# Refining a nanobody against an HPt domain-containing protein

The target is an HPt domain-containing protein from Betaproteobacteria.

Target sequence: MSQAVFLSMAKAIDYLGDPSNAQQLLGTLESTLETEVPSIAAAIESQDFSHLQKIWHQLKGFAPVFCHDQLVAEIVQTETLCKRIQLQEEQSAALNASAQLLIHLQELLTEVKAQRAS

Starting nanobody, numbered sequentially along the chain: EVQLVESGGGLVQPGGSLRLSCAASGFTFSKYNMSWVRQAPGKGLEWVADIDWVDGDGYYVDSVKGRFTISRDNAKKSLYLQMNSLRAEDTAVYYCARGGSELFLELPAKHRGQGTLVTVSS

Structure prediction before any mutation:
């Protein structure tokens, strides 16, 4: 199996100090993503940028623990787009970034499930 | 080794104020959201507030909005919680934590401090 694109177990083990805590964290992450993926999709559909910005902020709070830096940076950028909307044309960029990030979070969830099955 | 040391708790009357501090070491403080969580007697952990590592914005549980202010000083590797208009239901042990958020409240013992007790009582 190729190296995970978004999930970094090495980061998580280094951060938490042992593999047992890292595996427990994966369980919590799986549950969180299963709850939040539908919520994100609904917020995109309703163009609820305030709700999207809150979700992205909360994901940013845990992503440095177990996500490769590219995904962390994408979360930061997407949150900034949602937070700084002042003009109607900026909404399209925020929605597009949010939709792309949602796809990547779904892939992260798949990687988490595969890691837990190992 | 990550170390987080809380201080500033104590006994205060309803309506009073306290300022909690957290000294951090053993990690790159400026690259993490930081949070305050609390545990009231006989209850589980409750997320209280967190502060964004990118822009420094604070986020709060509804019950403390307008009364509590989270802040950080990256140069001093310190996290703060200003608590005003304290109520009896704010009585809890308050913990400083690396990371954490309303969605993801995972606090292995290595990533939180010992806590500081805040008691709000007449």

All structures and binding changes here come from a model's prediction of each variant's interface, not from measurement.

## 1. Y59T

Does the Y59T design lose affinity for the target? Yes, predicted affinity falls. In the binder's CDR2 loop, Y59 hydrogen bonds to target Q53 and rests against target H57. Threonine keeps a hydroxyl but seems too short for either job, losing Q53 and only grazing H57. The starting sequence remains the working design.

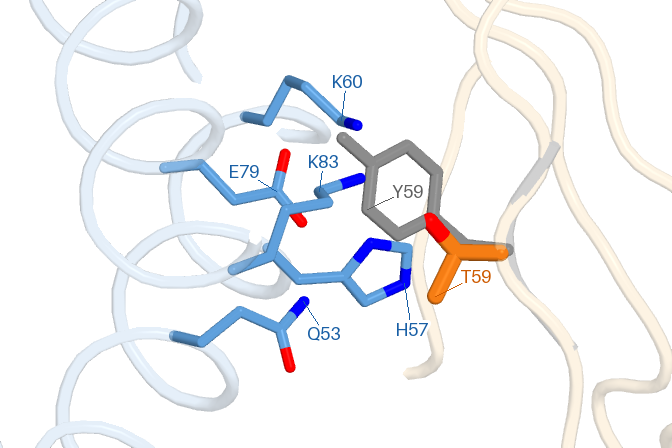
Y59T near target Q53, H57 and E79, with the old binder laid onto the new pose, the old side chain gray, the new one orange and target residues blue. Throughout, dashed lines are the polar contacts of just the one model drawn; some don't hold up in repeat predictions, and the text doesn't count them.

## 2. F104I

True or false: F104I strengthens binding to the target. False; modelled binding gets weaker. F104, in the binder's CDR3, nestles among target L25, T28, F62 and F66, whereas isoleucine finds no lasting contact. Both side chains are hydrophobic, so this largely nonpolar patch probably needs the ring's size and flat shape as well. F104 stays.

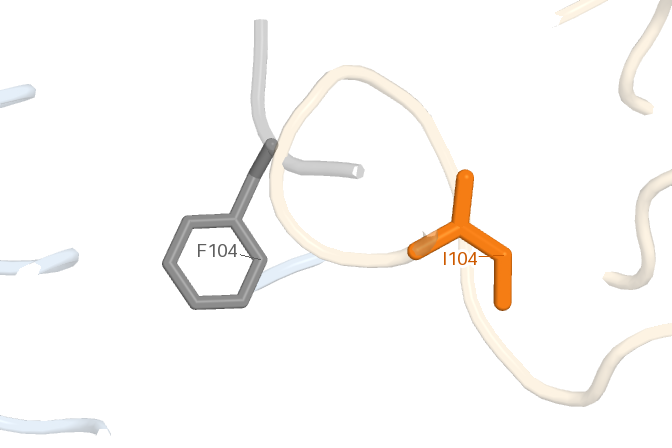
F104I, with the old binder laid onto the new pose.

## 3. E102R

Does E102R help or harm binding? Neither, really, in the prediction. The CDR3 glutamate hydrogen bonds to target Q58, which arginine only brushes. Backbone hydrogen bonds appear from binder R98 to target Y15 and from binder G100 to target G61, perhaps making up the loss. The working design keeps E102.

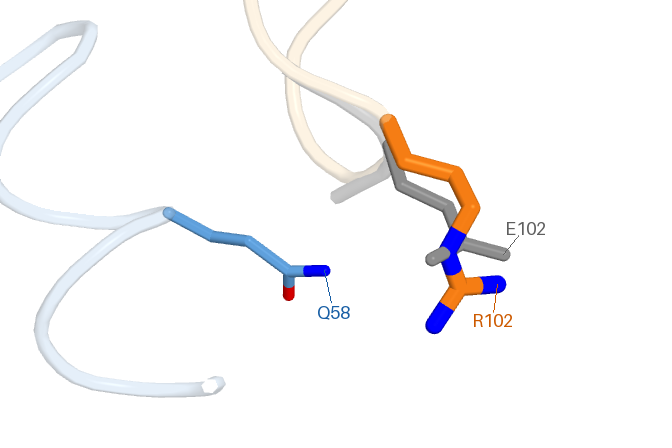
E102R beside target Q58.

## 4. Y32K, G99R and L103H

Are Y32K, G99R and L103H together deleterious to binding? Yes, they are predicted to be severely so. Beforehand, Y32 in CDR1 lies against target Y15 and P64, while in CDR3, G99 skims target G61 and L103 meets target E36 and Q58. Afterward, the binder cannot be placed reliably. Lost packing or crowding by the arginine could be responsible, but no replacement can be singled out, and none is kept.

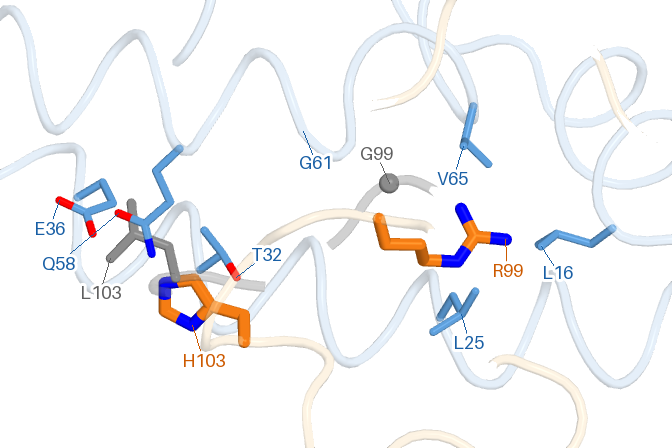
L103H and G99R among target residues including E36, Q58 and G61.

## 5. F104E

Is the F104E design worth pursuing for binding? No, it is expected to bind far worse and is dropped. The ring that fits against target L25, T28, F62 and F66 gives way to a carboxylate, and no dependable binding arrangement emerges. Burying a charge among nonpolar groups is costly, which may be why glutamate fares even worse than isoleucine.

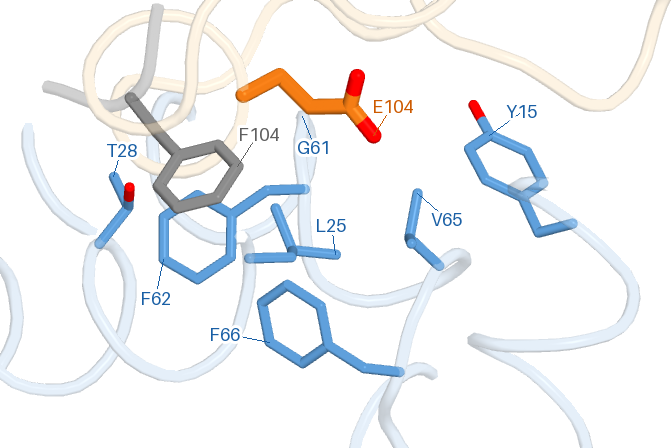
F104E laid onto the earlier design's pose, near target L25, T28, F62 and F66.

## 6. Y59N

Does the Y59N design lose affinity? Yes, computed affinity drops sharply. Tyrosine engages target Q53 and H57, but with asparagine the binder's position is too uncertain for contacts to be read. As with threonine, a small polar group appears to be no substitute for a long aromatic one, and Y59 stays.

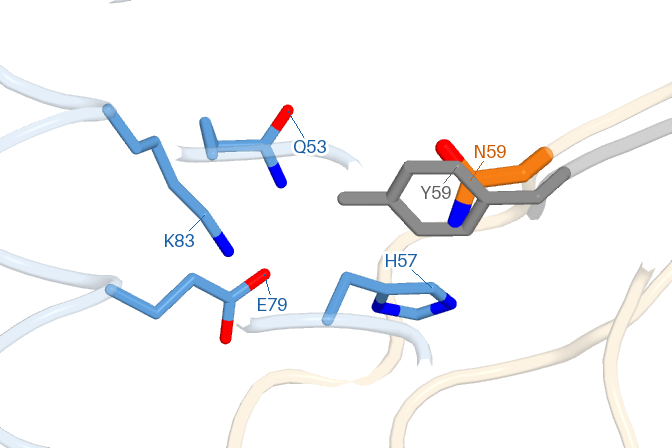
Y59N with target Q53, H57, E79 and K83.

## 7. L103W and K110G

True or false: L103W with K110G strengthens binding. False; predicted binding is essentially unchanged. Both sit in CDR3. Tryptophan keeps leucine's contacts with target E36 and Q58 and adds T32, I55, L59 and F62, while glycine gives up lysine's faint contact with target L16 and G17. Binder Y32 also leaves target P64. Gains and losses may cancel, or each may matter little. Neither replacement is carried forward.

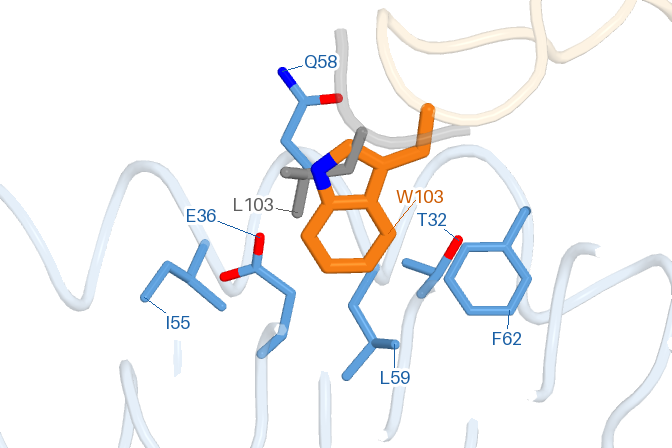
L103W with target T32, E36, I55, Q58, L59 and F62.

## 8. N33S

Put plainly, does N33S help or harm binding? Neither, according to the model. N33 in CDR1 sits against target G61, which the shorter serine hardly reaches. Nearby contacts are traded, apparently evenly: binder D52 moves from target H57 to K60, and binder D55 gains a salt bridge to target R84. The working design is unchanged.

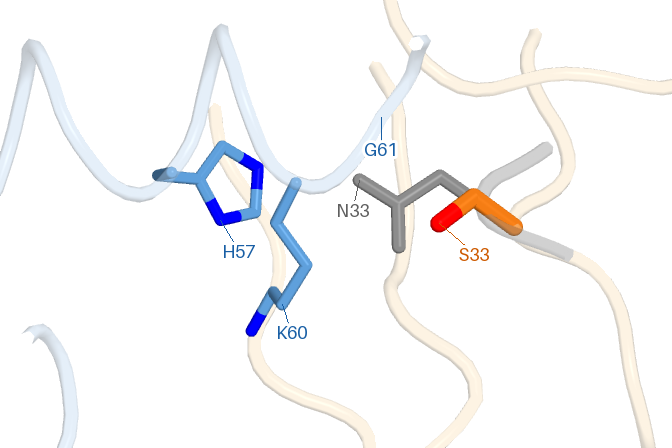
N33S near target H57, K60 and G61.

## 9. R98W

Is R98W deleterious to binding? No, it is predicted to be neutral. At this CDR3 position, arginine and tryptophan both lean on target Y15, which suggests that the contact depends on packing surface more than on positive charge. R98 is retained.

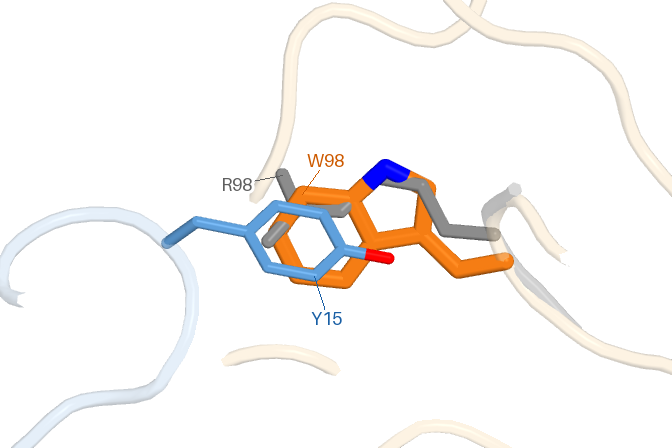
R98W beside target Y15.

## 10. N33E, L105P and P108L

Is the design with N33E, L105P and P108L worth pursuing? Yes, it is predicted to bind better and becomes the working design. E33 keeps asparagine's packing against target G61 and adds hydrogen bonds to that residue's backbone and to target H57. In CDR3, position 105 makes no sustained contact before or after, and position 108 loses a glancing one with target L16.

Elsewhere, binder D55 pairs with target R84, and binder Y59 hydrogen bonds to target E79. Glutamate's longer reach is a tempting explanation, but moving a proline could also reshape CDR3, so the credit belongs to the set.

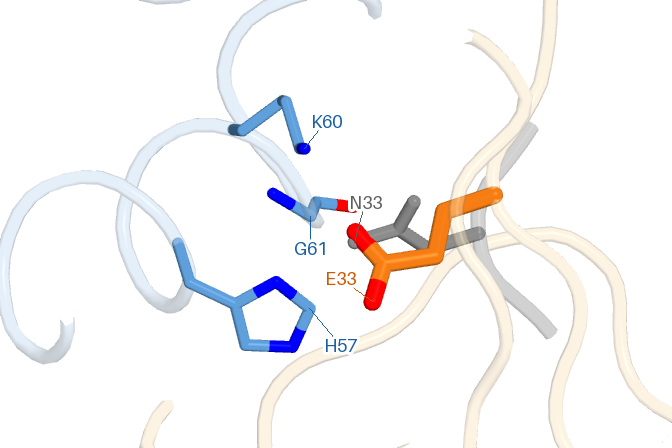
N33E near target H57, K60 and G61.

## 11. L103W and L107D

Does the design with L103W and L107D lose affinity? Yes, modelled affinity is lost, and the pair is discarded. Tryptophan adds target I55 and L59 to leucine's contacts. Binder L107, however, has been covering target Y15, F62 and V65, and aspartate turns instead to target L25 and T28. Binder E33 also loses its hydrogen bonds to the target. Putting a charge in place of the hydrophobic L107 is a plausible cause, though neither replacement is tested alone.

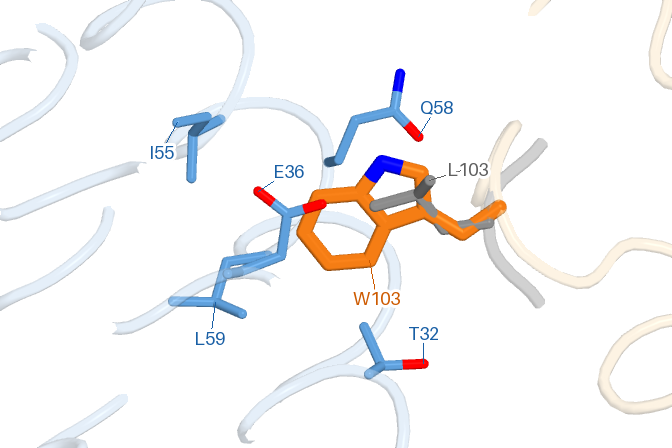
L103W with target T32, E36, I55, Q58 and L59.

## 12. S30D and E33Q

True or false: S30D with E33Q strengthens binding. True, predicted binding improves, and both CDR1 replacements join the working design. Position 30 has no stable target contact in either form. Q33 rests against target K60 and G61 without glutamate's hydrogen bonds, and binder Y59 and S101 lose hydrogen bonds too. The contacts do not explain this gain.

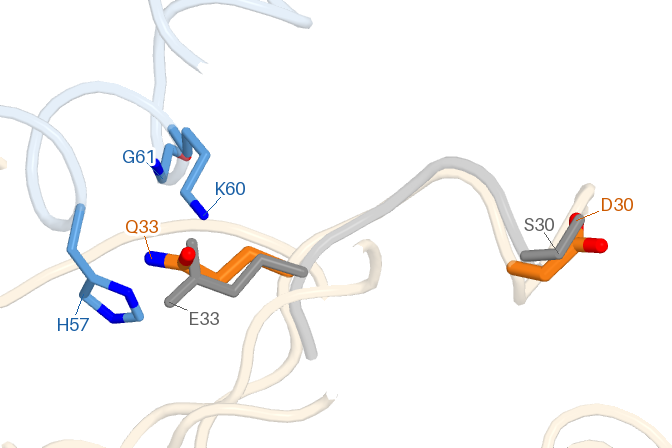
E33Q and S30D, with target H57, K60 and G61.

## 13. K110I

Does K110I help or harm binding? It helps in the prediction and enters the working design. Lysine and isoleucine both touch target L16, but a branched, uncharged side chain is probably the better partner for a leucine. Binder Y32 also regains target P64, and binder Y59 recovers its hydrogen bond to target Q53, so part of the benefit may be indirect.

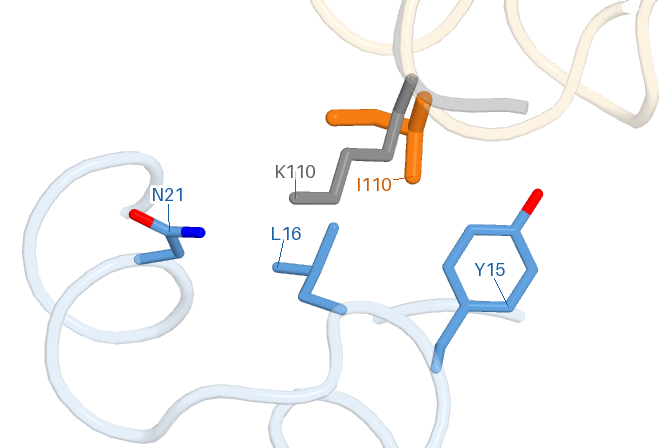
K110I near target Y15, L16 and N21.

## 14. Q33R and L103K

Are Q33R and L103K together deleterious? Yes, computed binding weakens. R33 gains hydrogen bonds to target H57 but leaves target G61 and brings a positive charge close to target K60. K103 holds on to target Q58 while giving up leucine's contacts with target T32, E36 and F62. Repulsion, lost packing or both may outweigh the new bonds. Q33 and L103 stay.

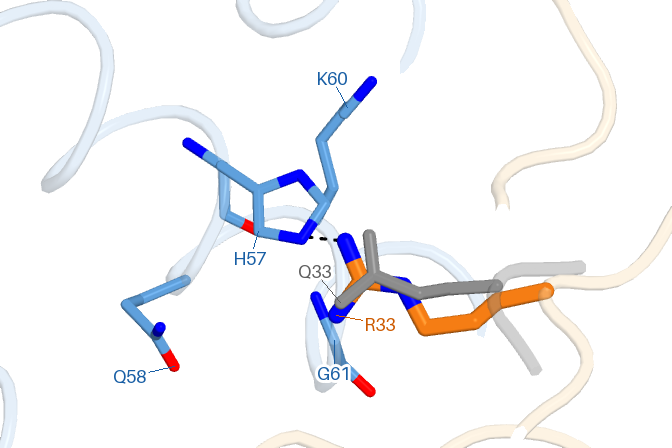
Q33R with target H57, Q58, K60 and G61.

## 15. G100I

Is G100I worth pursuing for binding? No, it is expected to bind far worse. G100 in CDR3 forms a backbone-to-backbone hydrogen bond with target G61, and isoleucine leaves only a faint contact. Binder E106 also loses its hydrogen bond to target T28, and binder L107 leaves target F62. So close an approach likely depends on glycine's small size and flexibility, and G100 is kept.

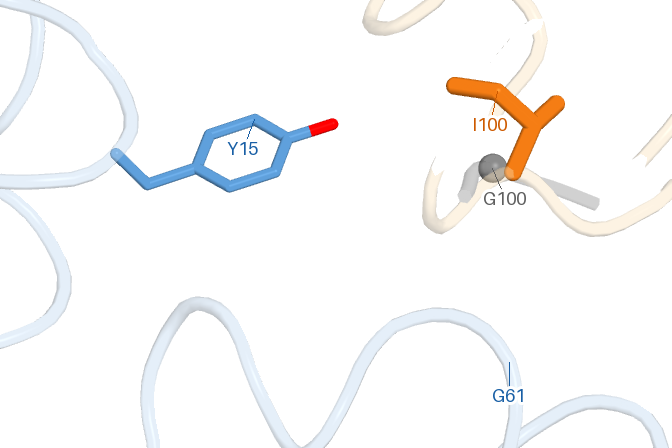
G100I near target Y15 and G61.

## 16. H111W

Does the H111W design lose affinity? Yes, predicted affinity declines. H111 in CDR3 lies against target Y15 and hydrogen bonds to its backbone. Tryptophan covers target Y15 and L16 but lacks that bond. Although binder R98 picks up a similar one, binder E106 loses its packing with target L25 and its bond to T28, so the larger ring may displace the loop. H111 stays.

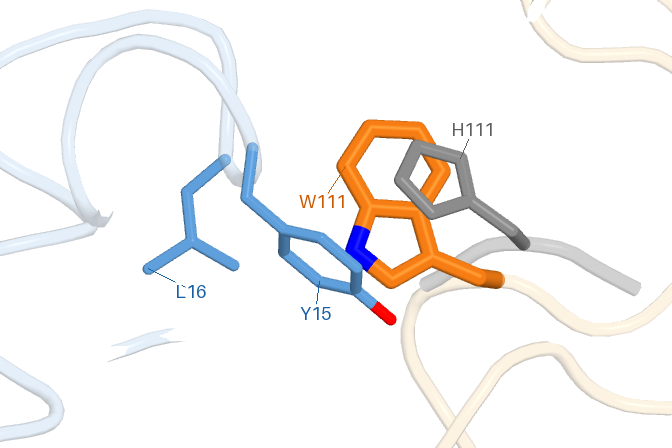
H111W beside target Y15 and L16.

## 17. R98L

True or false: R98L strengthens binding. False; modelled binding is about the same. Leucine preserves both the packing against target Y15 and the hydrogen bond to it, which comes from the binder's backbone. As with tryptophan, arginine's charge seems dispensable. The replacement is not adopted.

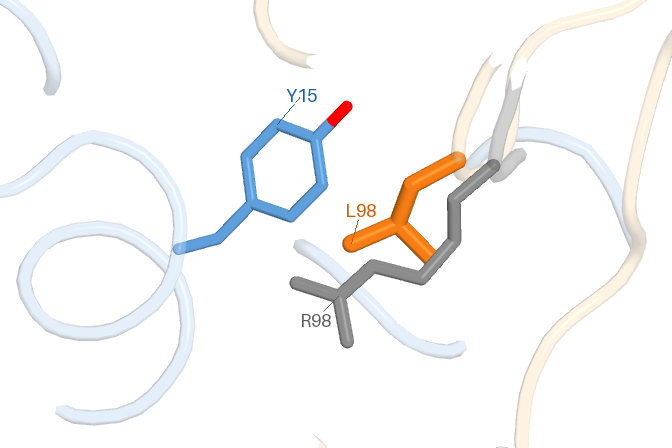
R98L beside target Y15.

## What this target wants from a binder

The best overall is design 13, which differs from the start by S30D, N33Q, L105P, P108L and K110I. It is predicted to bind far better than the starting nanobody, with a confidently modelled interface.

Final sequence: EVQLVESGGGLVQPGGSLRLSCAASGFTFDKYQMSWVRQAPGKGLEWVADIDWVDGDGYYVDSVKGRFTISRDNAKKSLYLQMNSLRAEDTAVYYCARGGSELFPELLAIHRGQGTLVTVSS

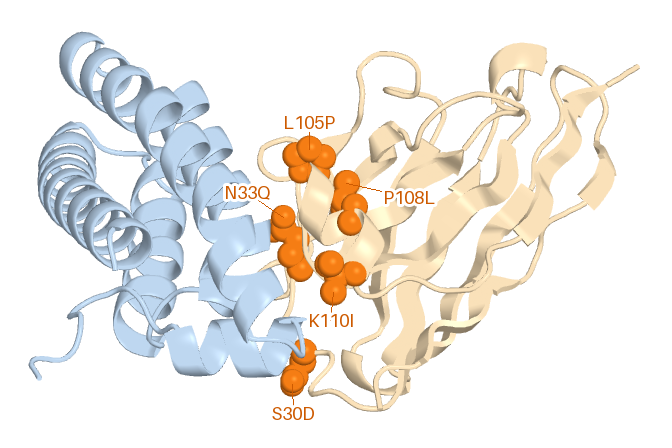
The final complex, with the target pale blue, the binder pale orange and side chains that differ from the start as orange spheres.

The predictions favor a CDR3 that covers the target's nonpolar helical surface: an aromatic F104 against target L25, L29, F62 and F66, supported by hydrophobic L103, L107 and I110. They also favor glycine at binder position 100, backbone to backbone with target G61, and histidine at 111, bonded to the backbone of target Y15.

Outside CDR3, they favor tyrosine at binder position 59 to span target Q53 and H57. The best design also sets Y32 against target Y15 and P64, Q33 against target K60 and G61, and W53 against target P64, V72 and V76. Its D52, D55 and D57 form salt bridges with the target's basic group of K60, K83 and R84, though these aspartates and W53 are never varied.

Binder positions 98 and 102 tolerate the replacements tried. The predictions argue against a smaller or charged residue at 104, a short polar one at 59, and added bulk at 100 or 111. Less certainly, since the evidence comes from combined replacements, they disfavor positive charge at 32, 33, 99 or 103 and negative charge at 107.